Design review of a minibinder against a DUF4376 domain-containing protein

The target was a DUF4376 domain-containing protein from the Stutzerimonas stutzeri subgroup.

Target sequence: MDEDRLMIMRNLRYNSLGSIDCEIDHQVFGWIPFTASASDSEPQGRQAYEAAIAGIYGAIAPYDAPQPKTTDIHREKHTAINEACEAAITAGFTSDALGSSHLYASQLDDQLNLTGAVLRGLDMPYACRDEQGVKDFRMHTAEQLRHVGDDFTLYKLQLLQHANALKQQLDAALDDGDLVALESITWEAPQS

Starting binder sequence: MSGKRIMVRNGKTVKELTEDELRELFRFFGKQFENSPDLKLRYPELAEGFKKADEQDTIAAKVEYLNRVFEAEGFPEIKLWIEE

Predicted starting complex, target first:
């Protein structure tokens, strides 16, 4: 790691402790949240603080504390959305790859098994439940397994996109101090 | 973790990290959220995730945990994995 690389910072704001919250363009992770502190145990963090105070990255916005109630609701909603998304991803999904609707398990190990089966590219038995809920290992062609994998990929992607959109709405509502908006945003709510 | 490579993707850019570099990143970013109540409030899963990833026993577990955290906090373009 090149210790001499200058941290590029944006969106600087004082926090409640007198340090500076911002984003950095991290060499590995890209733009991510960061706090520059005069008392950072690492030289790189202390250097970032001094550069910010010197005005290298522009003005530092004053500390702007959110209202405690809005911050509590934002935190609770953010957590609830993450939990609901994870629960939905792992609750199983349906696919009609076998010609009729079957339910496929989607816990983490199941996701790995499905990925492995799709990559292997062989005809093989694979576990699923029929419309009566009967679990059995049913023969799938390689093409049918790919279809199941495609269905899961889209299922998961749609859930992740939905969670992201709701969290963006929560952030905007917090920034606006809009308690009504914060309270109205849920996993099942219409997006508006 | 001799012979295994830690890879990270950020969008289209792929980079390799050493095990020590990954550990240093956990410590560096984990500390930042402890020093900012306001960032911790705004990114609660990310703040918790750096702490929890540092506590995992193996590099594979750390990588798995971070991937879940980045997805949850709206950074799905960031992925880590291990190659032989």
């Amino acid at each position: 790691m090149d210790e001499d690389r200058l941290m590029i910072m944006r969106n600087l704001r004082y926090n409640s402790l007198g340090s500076i919250d911002c984003e950095i363009d991290h060499q590995v992770f890209g733009w991510i949240p960061f706090t520059a502190s005069a008392s950072d145990s690492e030289p790189q963090g202390r250097q970032a603080y001094e550069a910010a105070i010197a005005g290298i990255y522009g003005a530092i916005a004053p500390y702007d504390a959110p209202q405690p109630k809005t911050t509590d609701i934002h935190r609770e909603k953010h957590t609830a959305i993450n939990e609901a998304c994870e629960a939905a991803i792992t609750a199983g999904f349906t696919s009609d790859a076998l010609g009729s609707s079957h339910l496929y398990a989607s816990q983490l190990d199941d996701q790995l098994n499905l990925t492995g089966a799709v990559l292997r590219g062989l005809d093989m038995p694979y576990a699923c439940r029929d419309e009566q809920g009967v679990k059995d290992f049913r023969m799938h062609t390689a093409e049918q397994l790919r279809h199941v994998g495609d269905d899961f990929t889209l299922y998961k992607l749609q859930l992740l996109q939905h969670a992201n959109a709701l969290k963006q709405q929560l952030d905007a509502a917090l920034d606006d101090g809009d308690l009504v908006a914060l309270e109205s945003i849920t996993w099942e709510a219409p997006q508006s | 973790m001799s012979g295994k490579r830690i890879m990270v993707r950020n969008g289209k850019t792929v980079k390799e990290l050493t095990e020590d570099e990954l550990r240093e990143l956990f410590r560096f970013f984990g500390k930042q959220f402890e020093n900012s109540p306001d960032l911790k409030l705004r990114y609660p899963e990310l703040a918790e995730g750096f702490k929890k990833a540092d506590e995992q026993d193996t590099i594979a577990a750390k990588v798995e945990y971070l991937n879940r955290v980045f997805e949850a906090e709206g950074f799905p373009e960031i992925k880590l994995w291990i190659e032989e």

All structures and binding effects described here were computed, and only experiments could confirm them.

1. Lys31Arg, in the binder's first helix, was predicted to improve binding. The lysine had hydrogen-bonded to target Ser41 and formed a salt bridge with Glu42. The arginine bridged to target Asp40 instead while lying against Glu42, and binder Phe28 gained contact with target Ile24. The broad guanidinium group may have suited this acidic stretch. This variant became the incumbent.

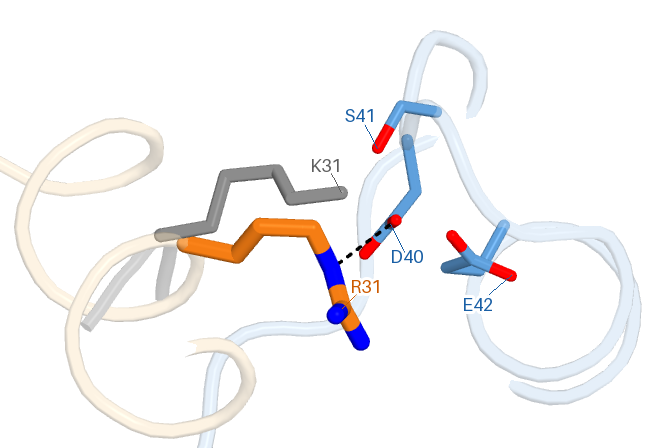
Lys31Arg beside target Asp40, Ser41 and Glu42, with the old side chain in gray, the new one in orange and target residues in blue. These views use one predicted model apiece and draw its polar contacts as dashes; the discussion ignores those that don't recur across predictions.

2. Arg27His, Ser36Arg and Leu39Tyr together were expected to reduce affinity sharply. Binder residue 27 lost its salt bridge to target Glu42. In the binder's loop, Arg36 paired with target Asp21, replacing the serine's hydrogen bonds to Asn15 and Asp21. Leu39, in the second helix, had nestled against target Asp21, Pro33 and Phe34, whereas the tyrosine found no lasting partner. The pose shifted, and the new charge pair evidently did not offset the losses. The mutations were dropped.

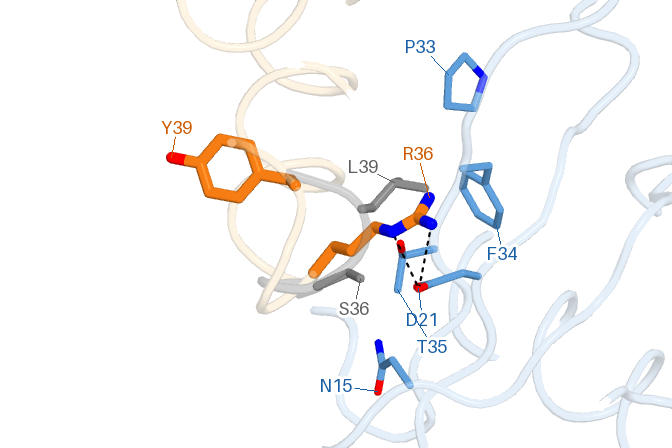
Ser36Arg and Leu39Tyr with target Asn15, Asp21, Pro33, Phe34 and Thr35.

3. Arg42Tyr, in the second helix, underperformed the incumbent in silico. The arginine had hydrogen-bonded to the backbone of target Asp64, despite lying near the like-charged Arg13. Tyrosine only rested on target Pro66, and binder Leu39 lost touch with target Phe34. Relieving the repulsion was apparently worth less than these contacts, and arginine stayed.

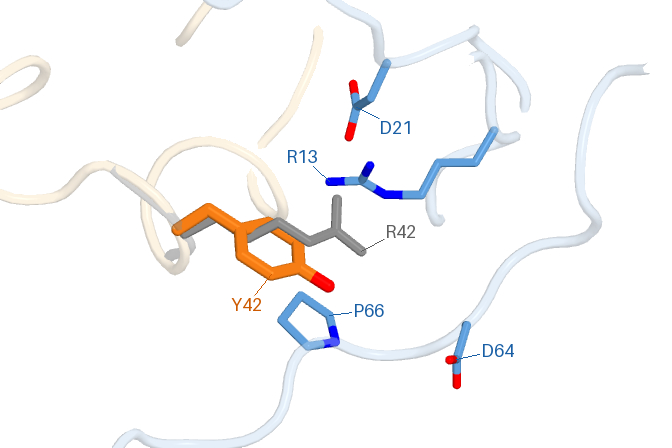
Arg42Tyr with target Arg13, Asp21, Asp64 and Pro66.

4. The combination of Arg31Tyr, Leu41Val and Ile78Leu came out ahead in the prediction. Binder Tyr31 traded the salt bridge with target Asp40 for a hydrogen bond to Ser41, so a positive charge seemed dispensable there. Val41 in the second helix and Leu78 in the third strand kept their predecessors' partners, target Pro66 and Phe29 respectively. Elsewhere, binder Leu25 reached target Val28 and binder Phe29 reached target His26, although binder Phe28 and Asn35 lost contacts. No single mutation could be credited, and all three passed into the new incumbent.

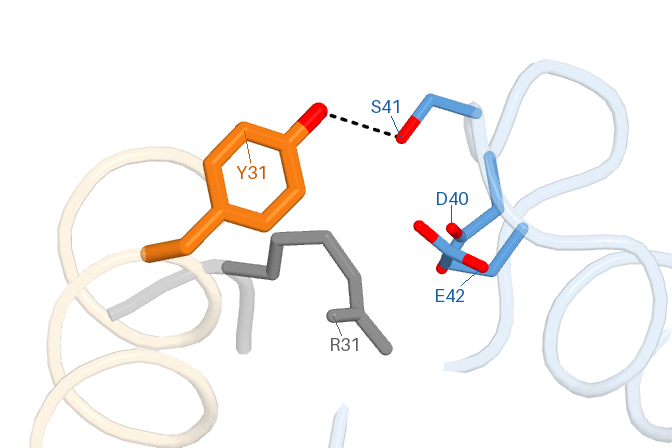
Arg31Tyr with target Asp40, Ser41 and Glu42.

5. A variant with Ser36Asn, Asp38Glu and Leu39Phe was predicted to impair binding severely. Binder Asn36 touched target Thr35 without the serine's hydrogen bond. Glu38, in the second helix, still bonded to the side chain of target Ser16, but no longer to its backbone or to Tyr63. Phe39 moved from target Asp21 toward Thr35 while staying on Pro33 and Phe34. The pose shifted, and binder Val8, Leu17 and Leu25 all left target Val28. Added bulk may have unseated the binder, and the incumbent stood.

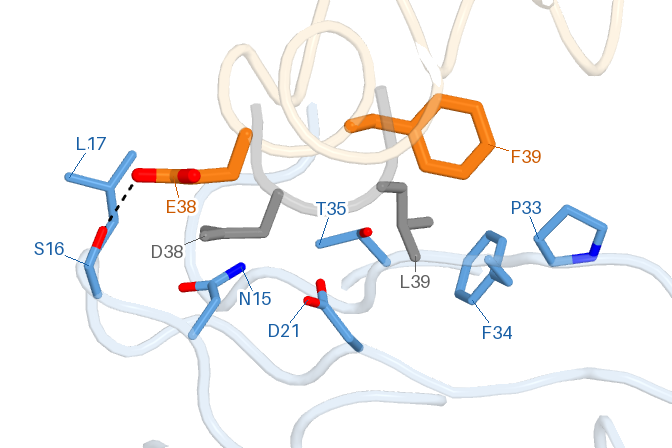
Asp38Glu and Leu39Phe with target Asn15, Ser16, Leu17, Asp21, Pro33, Phe34 and Thr35.

6. Arg42Tyr, now made on the newer incumbent, fell far behind in the prediction. Here the arginine already touched target Pro66, so the ring added no new partner there while again giving up the bond to the Asp64 backbone. Binder Leu25 also lost target Val28, and binder Phe29 lost target His26. The arginine may have helped to position the wider interface, and it was retained.

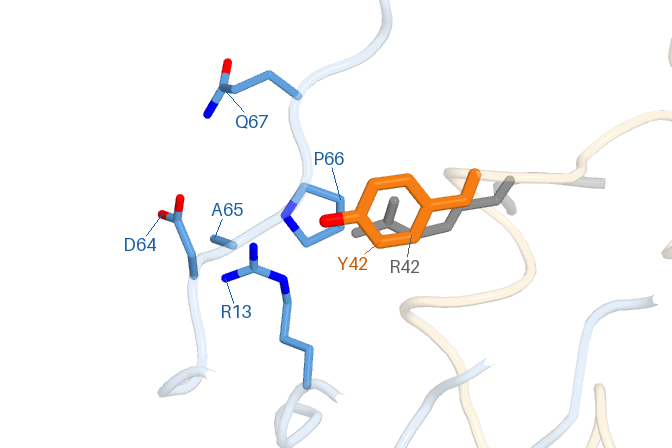
Arg42Tyr with target Arg13, Asp64, Ala65, Pro66 and Gln67.

7. With Tyr31Lys, Arg42Tyr and Leu78Ile, expected affinity dropped steeply. Two of these mutations restored starting residues: binder Lys31 formed a salt bridge with target Asp40 in place of the tyrosine's bond to Ser41, and Ile78 stayed against target Phe29. Tyr42 once more touched only target Pro66. Because Arg42Tyr had been costly alone, it was the likeliest cause, and the reversions did not rescue it. None was kept.

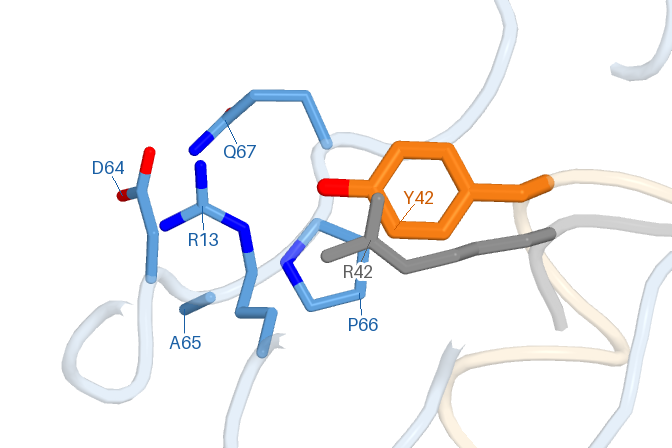
Arg42Tyr, as part of the triple mutation, with target Arg13, Asp64, Ala65, Pro66 and Gln67.

8. Phe29Tyr, Phe50His and Glu73Arg jointly underperformed in silico. Binder Phe29, in the first helix, had sat against target His26, Phe29 and Ile32, and binder Phe50, in the third, had shared the last two. Tyr29 instead bonded to the backbone of target Pro33, and His50 made no stable contact. In the fourth helix, residue 73 exchanged a salt bridge with target Lys69 for one with Asp21, also meeting Pro33 and Thr35. The binder adopted a different pose, possibly because the more polar rings suited the hydrophobic patch poorly. The incumbent was unchanged.

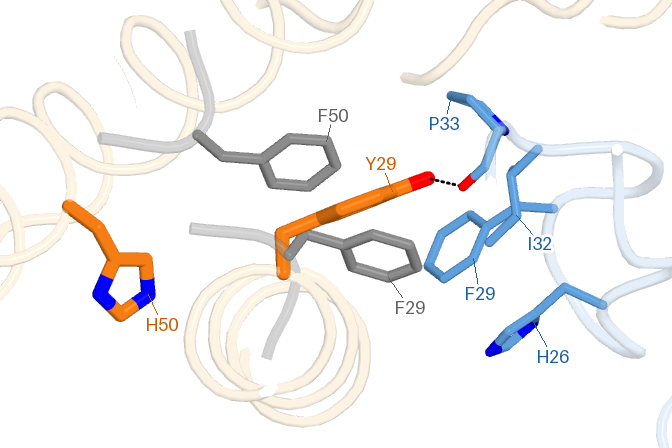
Phe29Tyr and Phe50His with target His26, Phe29, Ile32 and Pro33.

9. Combining Phe28Trp, Gln32Ser and Leu78Gln was predicted to impair binding greatly. In the first helix, Trp28 extended beyond target Phe34 to Met7, Asp40, Glu42 and Gln44, hydrogen-bonding to Asp40. In the following loop, Ser32 preserved the glutamine's contacts with target Phe34 and the Thr35 backbone. Gln78 replaced nonpolar contact with target Phe29 by a bond to its backbone. Losing that nonpolar cover may have been costly, but the otherwise richer contacts did not explain the result. The variant was set aside.

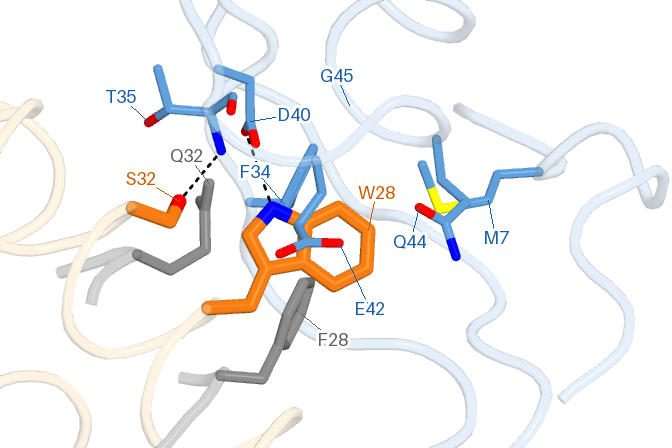
Phe28Trp and Gln32Ser with target Met7, Phe34, Thr35, Asp40, Glu42, Gln44 and Gly45.

10. Phe29Ile, Val41Thr and Leu66Ala left the design well behind in the prediction. Binder Ile29 kept target Ile32 but lost target His26 and Phe29. Thr41 still met target Pro66, while Ala66, in the fourth helix, lost the leucine's marginal contact with target Phe29. The pose shifted, and binder Val8, Leu17 and Leu25 came away from target Val28. Smaller side chains probably underfilled the hydrophobic patch, though the mutations were not separated. All were discarded.

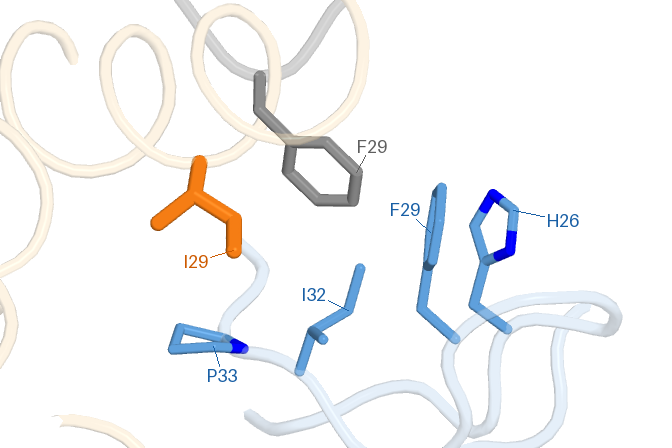
Phe29Ile with target His26, Phe29, Ile32 and Pro33.

11. Leu39Ile alone was expected to reduce affinity. The isoleucine touched the same target residues as the leucine, Asp21, Pro33 and Phe34, so the contacts offered no explanation. Branching nearer the backbone may have fitted the surface or the binder's second helix less well. Leucine remained, having also fared better than the variants carrying tyrosine or phenylalanine here.

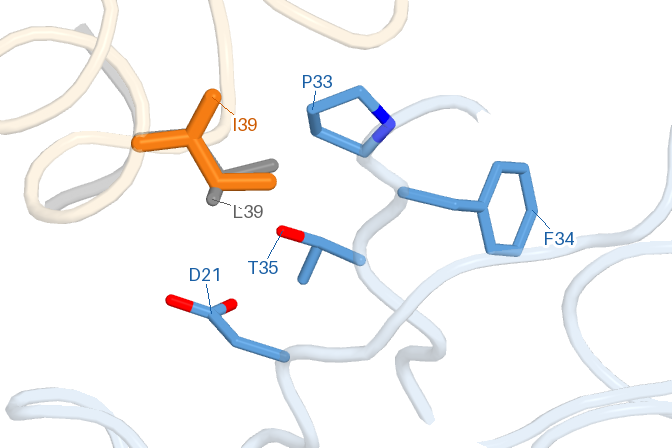
Leu39Ile with target Asp21, Pro33, Phe34 and Thr35.

12. Leu46Tyr, in the third helix, underperformed by a wide margin in silico. Both side chains lay against target Pro33, and binder Tyr43 gained a hydrogen bond to target Glu23. However, binder Phe29 lost target His26 and Phe29, and binder Leu25 lost target Val28. The larger ring may have pried the neighboring hydrophobic cluster away, and the incumbent kept its leucine.

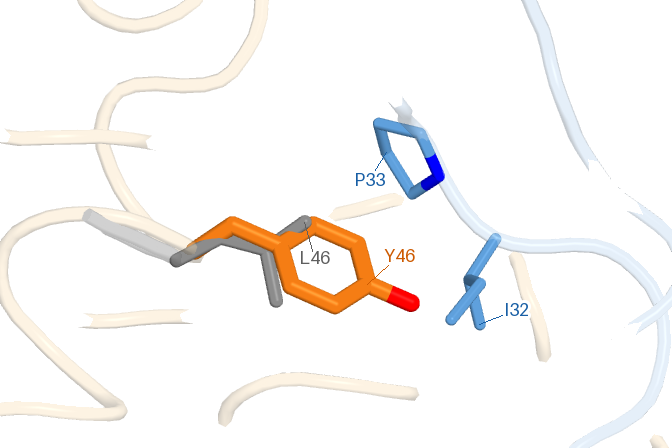
Leu46Tyr with target Ile32 and Pro33.

13. Asp38Glu by itself was predicted to improve binding. The glutamate kept the contact with target Asn15 and the hydrogen bonds to the side chain and backbone of Ser16, lost the bond to Tyr63, and remained near the like-charged Asp21. The pose shifted: binder Arg27 gained a salt bridge with target Glu42 and binder Phe28 reached target Met7, while binder Gln32 and Ser36 lost their bonds to target Thr35. The longer side chain may have allowed this reseating while still holding Ser16. The result suggested that Ser36Asn, Leu39Phe or their combination with the glutamate had caused the decline in variant 5. This variant became the incumbent.

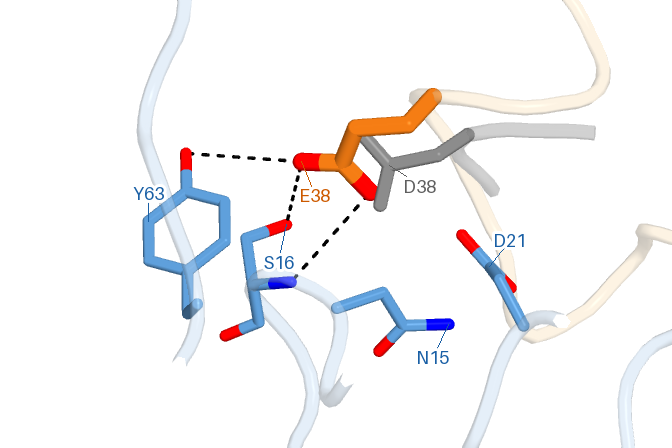
Asp38Glu with target Asn15, Ser16, Asp21 and Tyr63, the old binder being laid onto the new pose.

14. Glu38Lys was expected to reduce affinity drastically, and the complex could not be modelled with confidence. A positive charge might have seemed a natural partner for target Asp21, but lysine cannot accept hydrogen bonds as the carboxylate could at target Ser16. Those bonds may have mattered more than the repulsion, although no reliable new contacts were available to check this. Glutamate was retained.

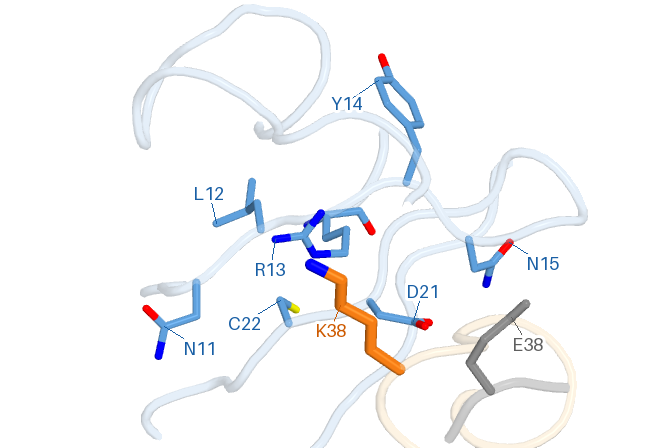
Glu38Lys, laid onto the earlier design's pose, with target Asn11, Leu12, Arg13, Tyr14, Asn15, Asp21 and Cys22.

15. Tyr43Arg, in the loop after the second helix, came out far behind in the prediction and yielded no dependable placement of the binder. The tyrosine had rested against target Pro33, a favorable partner for an aromatic ring. A flexible, charged side chain presumably could not supply that surface, and the mutation was dropped.

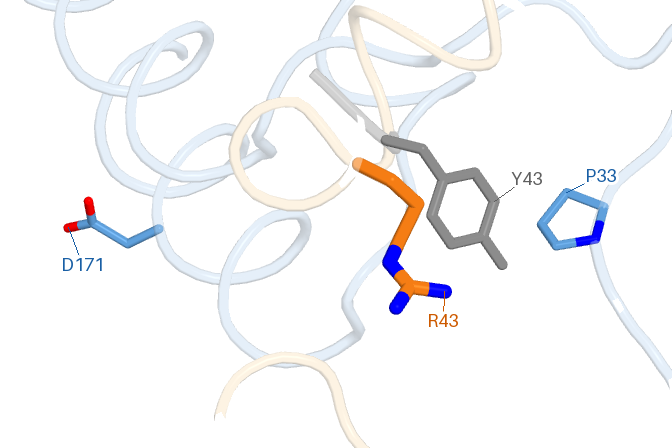
Tyr43Arg with target Pro33 and Asp171.

The best design overall was variant 13, which differed from the start by Lys31Tyr, Asp38Glu, Leu41Val and Ile78Leu. It far outperformed the starting binder in silico, and its interface was predicted with confidence.

Final binder sequence: MSGKRIMVRNGKTVKELTEDELRELFRFFGYQFENSPELKVRYPELAEGFKKADEQDTIAAKVEYLNRVFEAEGFPELKLWIEE

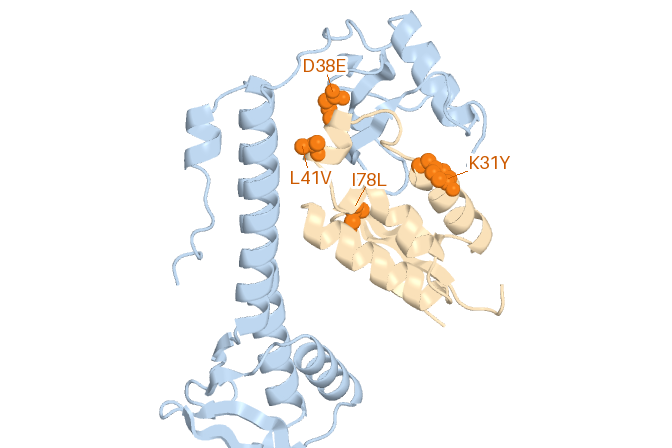
The whole final complex, with the target in pale blue, the binder in pale orange and side chains that differ from the start as orange spheres.

The predictions favored broad nonpolar coverage of the target from Val28 to Phe34. In the final model, binder Leu25, Phe29, Phe50, Phe70 and Leu78 surrounded target Phe29, binder Phe33, Tyr43, Leu46 and Phe75 covered target Pro33, and binder Phe28 lay across target Met7 and Phe34. The preferred side chains were an aromatic ring at binder position 43, leucine at 39 and 46 and, on the evidence of combined mutations only, phenylalanine at 28, 29 and 50.

Around this core, the predictions favored glutamate at binder position 38 to bond with target Ser16, and arginine at 42, which finally lay against target His74 and Asp171 and formed a salt bridge with Asp175. Binder Arg27, paired with target Glu42, and Ser36, bonded to target Asp21, were also retained, though neither was tested alone. Position 31 accepted either arginine or tyrosine. The predictions argued against tyrosine at 42 or 46, isoleucine at 39, a positive charge at 38 or 43, and variants that put smaller or more polar side chains against target Phe29, even where these brought new hydrogen bonds or salt bridges.